User: The target is the DNA mismatch repair protein MutS-like N-terminal domain-containing protein from Bacteroidales.

Target sequence: METNNQNQEKSLLESYNWMKSKHPDAVFLFRSGDSYEAYKGDAERIGHTLSIGVSKESVGDMGTIPVVSFPMADLDVNLPKLIRKGLRVAICDKR

Starting nanobody, numbered sequentially along the chain: QVQLVESGGGLVQAGGSLRLSCGASGTSVTIDDMGWYRQASGKQRELVASITSGGRIKYADSVKGRFTISRDNAKNTVYLQMNSLKPEDTAVYYCKAESWSGLVLRIYWGQGTQVTVSS

Co-folded model of the target and the binder:
Amino acid sequence: METNNQNQEKSLLESYNWMKSKHPDAVFLFRSGDSYEAYKGDAERIGHTLSIGVSKESVGDMGTIPVVSFPMADLDVNLPKLIRKGLRVAICDKR
Amino acid sequence: QVQLVESGGGLVQAGGSLRLSCGASGTSVTIDDMGWYRQASGKQRELVASITSGGRIKYADSVKGRFTISRDNAKNTVYLQMNSLKPEDTAVYYCKAESWSGLVLRIYWGQGTQVTVSS
Repeated sequence: METNNQNQEKSLLESYNWMKSKHPDAVFLFRSGDSYEAYKGDAERIGHTLSIGVSKESVGDMGTIPVVSFPMADLDVNLPKLIRKGLRVAICDKR
Repeated sequence: QVQLVESGGGLVQAGGSLRLSCGASGTSVTIDDMGWYRQASGKQRELVASITSGGRIKYADSVKGRFTISRDNAKNTVYLQMNSLKPEDTAVYYCKAESWSGLVLRIYWGQGTQVTVSS
């Protein structure tokens, strides 16, 4: 196998797929350091709803994908906005 | 803020038994689903067993009849009794908990506990 970073980043795709398969209608926010991040279609939906720019970033074994990020401290402001739009939101403390 | 703490992992000979525990601390919220997942080196993480607060249980086919999941709702603690262990059960075992509040689902993972089954 490759480096430790690549091994951990490869397992991110597996974790994401497991969670999406159990909760296919939810948009996912993942804690990453001091921020929450969303990926792929979730990033597009969350970025649109919150008027936050969507970046294309290389994210582990998920490849170059859409990413939205905002500070953890902004969750109290951002989460209600998502809920008011009728989104189901899954908040993962890790991975 | 909820934290999950696993315990009970270790080294055991094939045919032996281990009991894993996972307690959710720092919460006044109801934990709806709890479960165990495992990941062997170089393999995908897989469901081992899950249990709802109402007691509905799921097992992976590979562990049916050998593993038993249970929970203590008052302590927000889930257990995994692992009997007839095989070397193929060697993995890091992760506790997972889910809690709904309206449209918001919070998903928590433990740090993992190593289980090693020697032949």

Expert: All structures here, and all verdicts on whether a mutation strengthens, weakens or maintains binding, are computed rather than measured.

User: In the first round, what does E98Y in the binder's CDR3 do?

Expert: It ranks worse than the starting design, which remains the parent. Binder E98 forms a salt bridge with target K22 and a hydrogen bond with target H23. The tyrosine cannot be placed reliably, so losing those interactions is only a possible explanation.

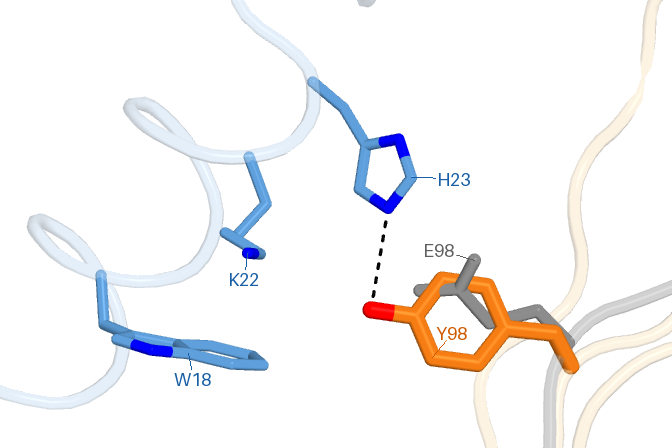
E98Y beside target W18, K22 and H23, with the old side chain gray, the new one orange and target residues blue. These views use one predicted model apiece and draw its polar contacts as dashes; the text goes by what most predictions agree on, which may be fewer bonds.

User: What about L103R, further along CDR3?

Expert: This ranks better and becomes the parent. The leucine rests against target I83 and R88 and pairs its backbone with target V89. Arginine keeps all that, while also touching target G86 and hydrogen bonding to its backbone. A long side chain with a polar tip may suit this spot.

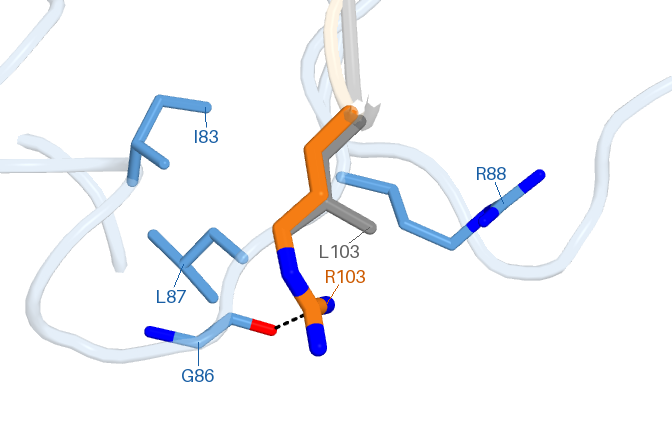
L103R with target I83, G86, L87 and R88.

User: How does K96N in CDR3 fare?

Expert: It ranks better, so N96 joins R103 in the parent. The lysine sits near target K22, another positive charge, whereas the neutral asparagine only grazes it. Relief of that repulsion is a plausible cause. Elsewhere, target K22 trades its salt bridge with binder D33 for a hydrogen bond with binder Y37, and binder I107 and W109 gain packing against target F28 and W18, respectively.

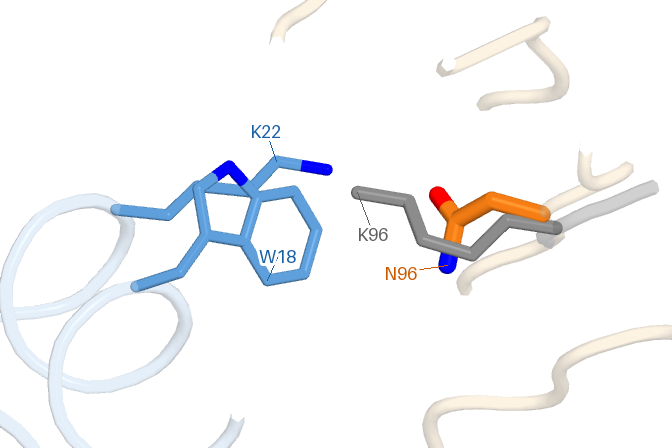
K96N near target W18 and K22.

User: And E98Q together with S99A, both in CDR3?

Expert: The pair ranks worse and is dropped. Glutamine keeps the hydrogen bond to target H23 but has no charge for the salt bridge to target K22. Binder position 99 makes no lasting contact either way. In the framework, packing by Q44 replaces Q39's hydrogen bond to target E14, and W109 leaves target W18. This round alone cannot separate the mutations.

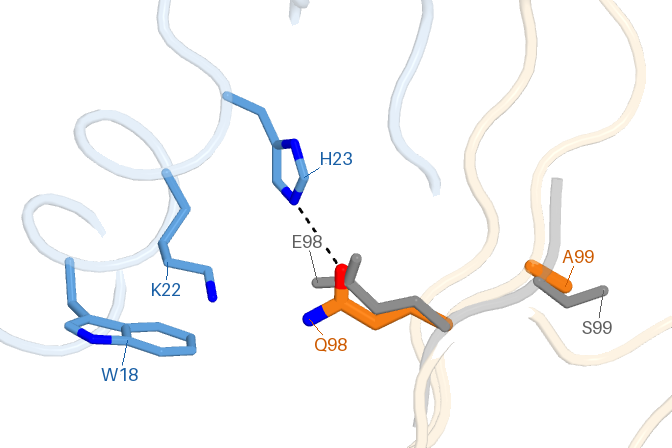
E98Q and S99A with target W18, K22 and H23.

User: What does S99A do alone?

Expert: It ranks about the same, and the parent stays. Neither serine nor alanine steadily engages the target. That points to E98Q, alone or in combination, as the source of the previous setback in this parent.

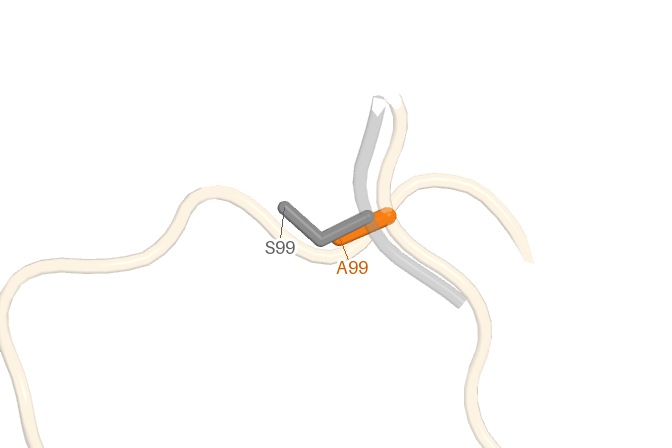
S99A, with no target residue close enough to draw.

User: What happens with I31L in CDR1?

Expert: The ranking is essentially unchanged, and the mutation is not kept. One hydrophobic side chain replaces another at a position with no stable target contact. Binder I107 picks up packing against target M19, without evident benefit.

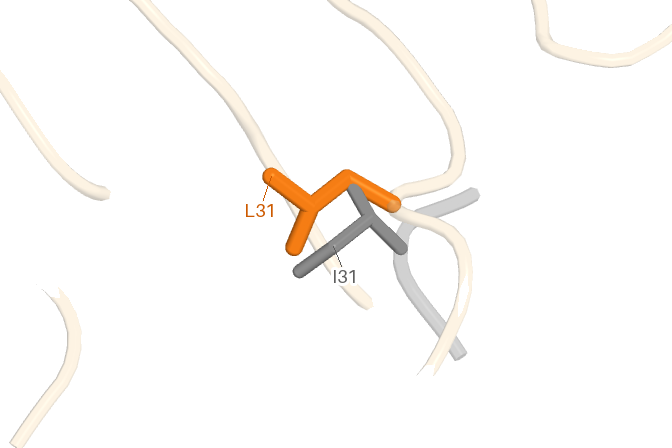
I31L, with no target residue within drawing range.

User: How about R106L in CDR3?

Expert: It ranks level with the parent, which keeps R106. Both side chains lie against target I91. This suggests that arginine's hydrocarbon stem supplies the contact and that its charge matters little here.

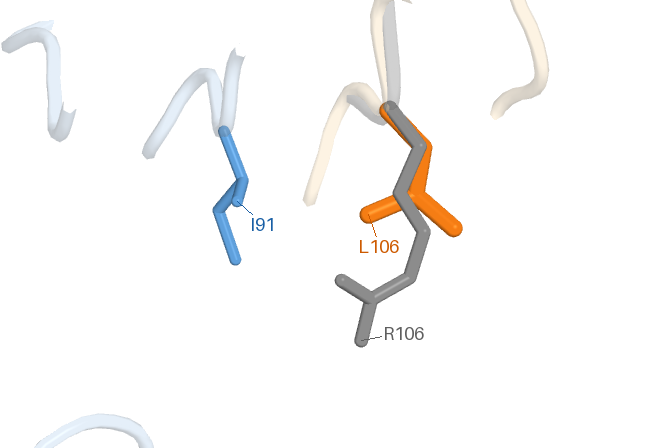
R106L beside target I91.

User: What does R103F do?

Expert: Phenylalanine ranks worse, so arginine stays. Packing on target I83 and backbone pairing with target V89 survive, but the contact and hydrogen bond with target G86 go. Binder Y37 and Q39 also lose their hydrogen bonds to target K22 and E14. Although the mutation removes a positive charge near target R88, a rigid ring may fit this site less well than a flexible chain.

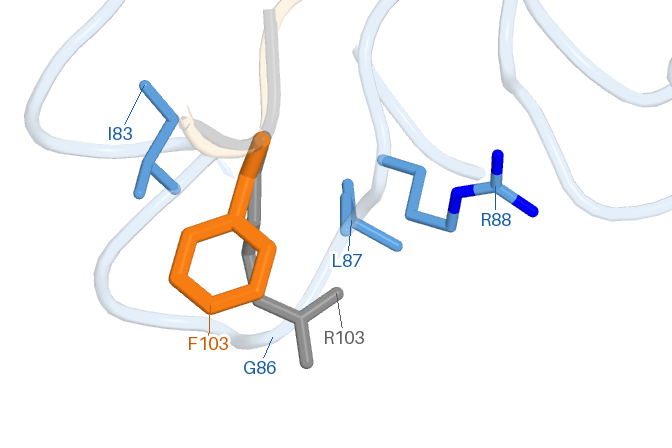
R103F among target I83, G86, L87 and R88.

User: What if I31L is combined with D32Y in CDR1?

Expert: Together they rank better, and both are carried forward. Neither position holds a steady target contact before or after. The gain in contacts is at framework R45, which now hydrogen bonds to target S15 and meets target W18 through packing and a backbone hydrogen bond. Since I31L alone changes little, D32Y or the combination is probably responsible, but the contacts do not show how the effect reaches R45.

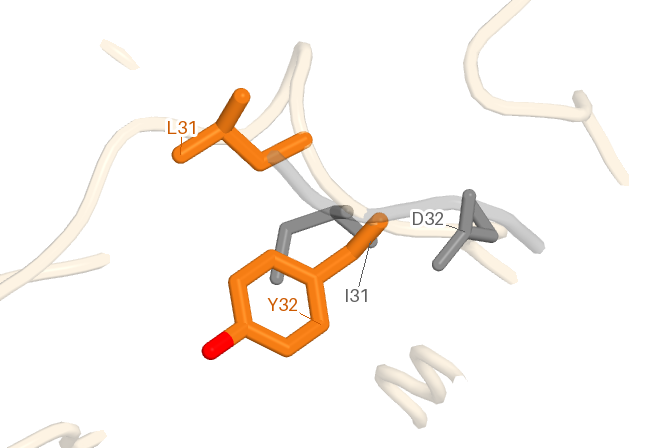
I31L and D32Y, with no target residue near enough to show.

User: Back in CDR3, how does I107T compare?

Expert: It ranks worse and is discarded. Isoleucine packs against target F28 and C92 and pairs its backbone with target I91. Threonine retains the C92 and I91 interactions but loses F28, so a smaller, more polar side chain seems to cover this hydrophobic patch less well. Binder R45 also loses its backbone hydrogen bond to target W18, and binder Y94 its contact with target K10.

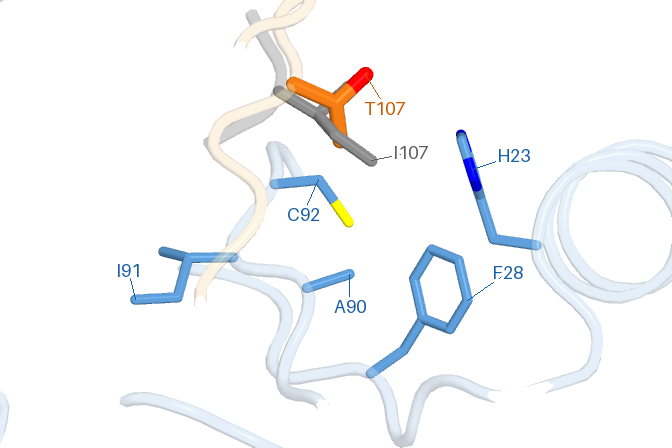
I107T with target H23, F28, A90, I91 and C92.

User: What comes of L105H with R106V in the same loop?

Expert: There is no real change in rank, so the parent stands. Like leucine, histidine sits against target H23 and A90 and keeps the backbone hydrogen bonds to target V89 and I91. Valine only brushes target R31 and I91. Nearby, binder I107 and Y108 gain contacts with target R31, while binder E98, W100 and I107 lose interactions with target H23, R88 and F28, respectively. The gains and losses may cancel around an intact backbone pairing.

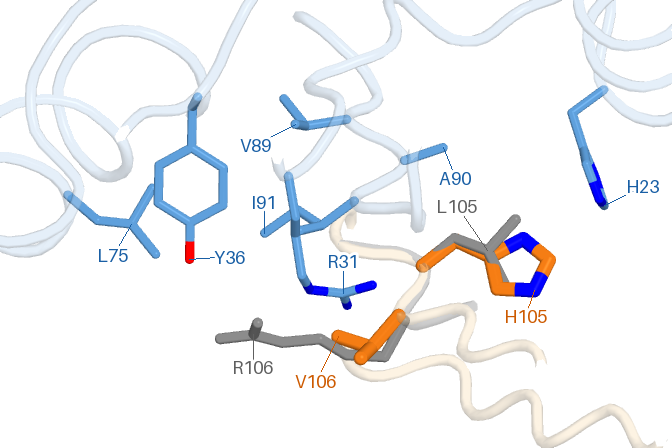
L105H and R106V with target residues including H23, R31, V89, A90 and I91.

User: And R103N with Y108E, also in CDR3?

Expert: This combination ranks worse, and neither mutation is kept. Asparagine still touches target I83 and R88 and adds a hydrogen bond to R88, but no longer reaches target G86. At binder position 108, a ring resting on target D93 gives way to a negative charge beside that aspartate. Shorter reach, repulsion or both could be to blame.

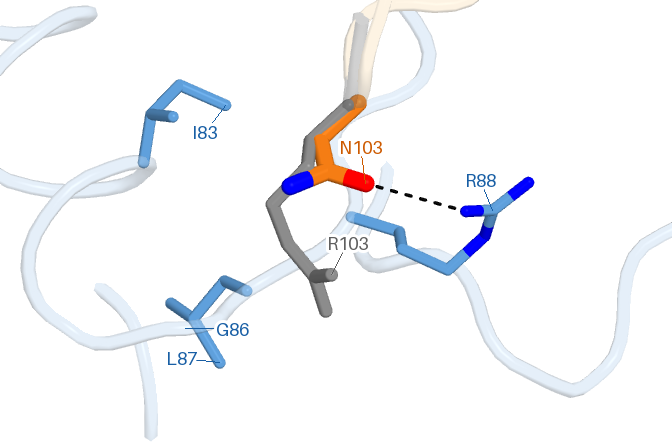
R103N with target I83, G86, L87 and R88.

User: What about Y108F?

Expert: It ranks on a par with the parent, which retains tyrosine. Phenylalanine packs against target D93 just as tyrosine does, suggesting that the hydroxyl is dispensable. Binder Y94 loses contact with target K10 at no apparent cost.

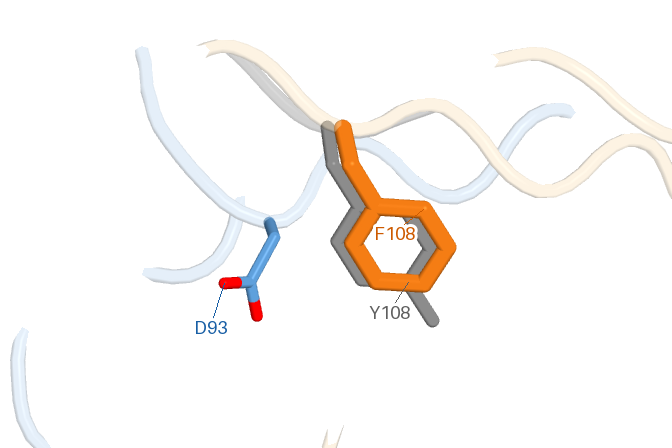
Y108F beside target D93.

User: What happens when R103L restores the original leucine?

Expert: The rank hardly moves, and R103 stays. Leucine lacks the hydrogen bond to the backbone of target G86, but now packs against G86 as well as target I83 and R88, and still pairs with target V89. Arginine's earlier advantage therefore seems to depend on the rest of the binder, and its extra hydrogen bond does not look essential.

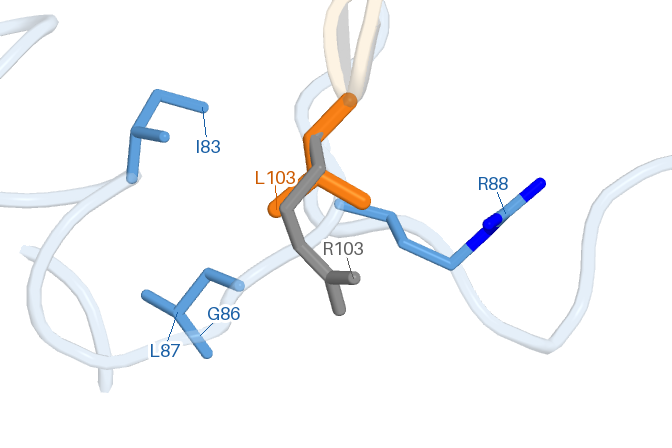
R103L among target I83, G86, L87 and R88.

User: How does E98Q fare by itself on this parent?

Expert: It ranks better and is adopted. Glutamine gives up the salt bridge to target K22 and the hydrogen bond to target H23, which it now only skims. Binder Y37 and I107 also lose their interactions with target K22 and F28. In exchange, binder R45 hydrogen bonds to the backbone of target R95, and target R31 gains a hydrogen bond with binder I107's backbone and packing from binder Y108.

These new contacts may outweigh the losses. E98Q ranks worse alongside S99A before the CDR1 mutations, so its value appears to depend on the surrounding sequence.

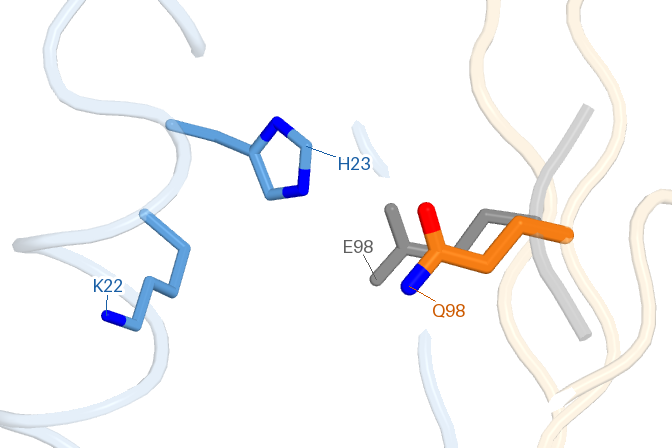
E98Q near target K22 and H23.

User: What does Y108L do?

Expert: It ranks far worse, and the parent keeps Y108. Tyrosine here lies against target R31, whereas leucine contacts target D93. Hydrogen bonds from binder R45, I107 and W109 to target R95, R31 and D93, respectively, disappear, despite regained contacts with target H23, G86 and F28. A flat ring can stack against arginine as leucine cannot, and it may hold this part of the interface in place.

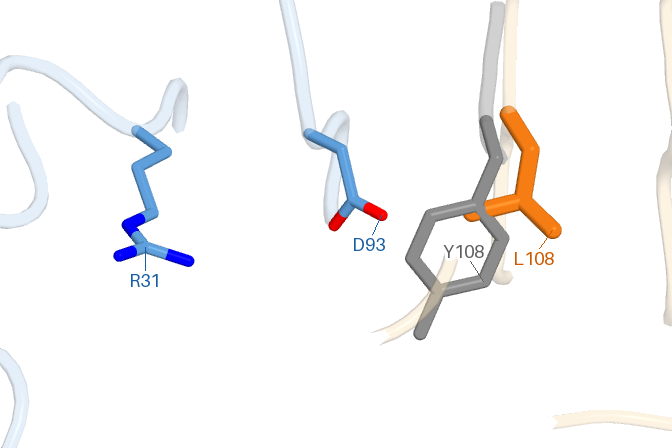
Y108L with target R31 and D93.

User: Which design is best overall?

Expert: The one carrying I31L, D32Y, K96N, E98Q and L103R. It ranks far better than the start, and its interface is predicted with confidence.

Final sequence: QVQLVESGGGLVQAGGSLRLSCGASGTSVTLYDMGWYRQASGKQRELVASITSGGRIKYADSVKGRFTISRDNAKNTVYLQMNSLKPEDTAVYYCNAQSWSGRVLRIYWGQGTQVTVSS

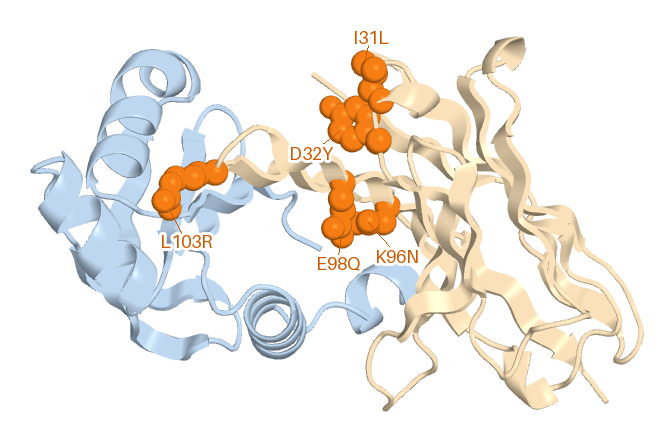
The whole final complex, with the target pale blue, the binder pale orange and side chains that differ from the start as orange spheres.

User: What does this target want from a binder?

Expert: The predictions favor a CDR3 that runs alongside a target strand, with the backbones of binder positions 103, 105 and 107 hydrogen bonding to target V89, I91 and D93. Hydrophobic side chains flank that pairing: binder V104 covers target L79, I83 and I91, and binder I107 rests on target C92. Position 103 suits arginine or, in a later parent, leucine. Position 108 favors an aromatic ring, while 105 and 106 tolerate the substitutions tried.

The modelled framework contributes too, though no mutation tests it directly. Binder Y37, R45 and W109 pack around target W18, and binder Q39 and R45 hydrogen bond to target E14 and S15. Near target K22, neutral asparagine is preferred at binder position 96. Glutamine at 98 helps only in the parent carrying L31 and Y32, a pair that seems to act indirectly.

The predictions disfavor lysine at binder position 96, tyrosine at 98, phenylalanine at 103, threonine at 107 and especially leucine at 108. A negative charge beside target D93 is also suspect, although it appears only alongside another mutation.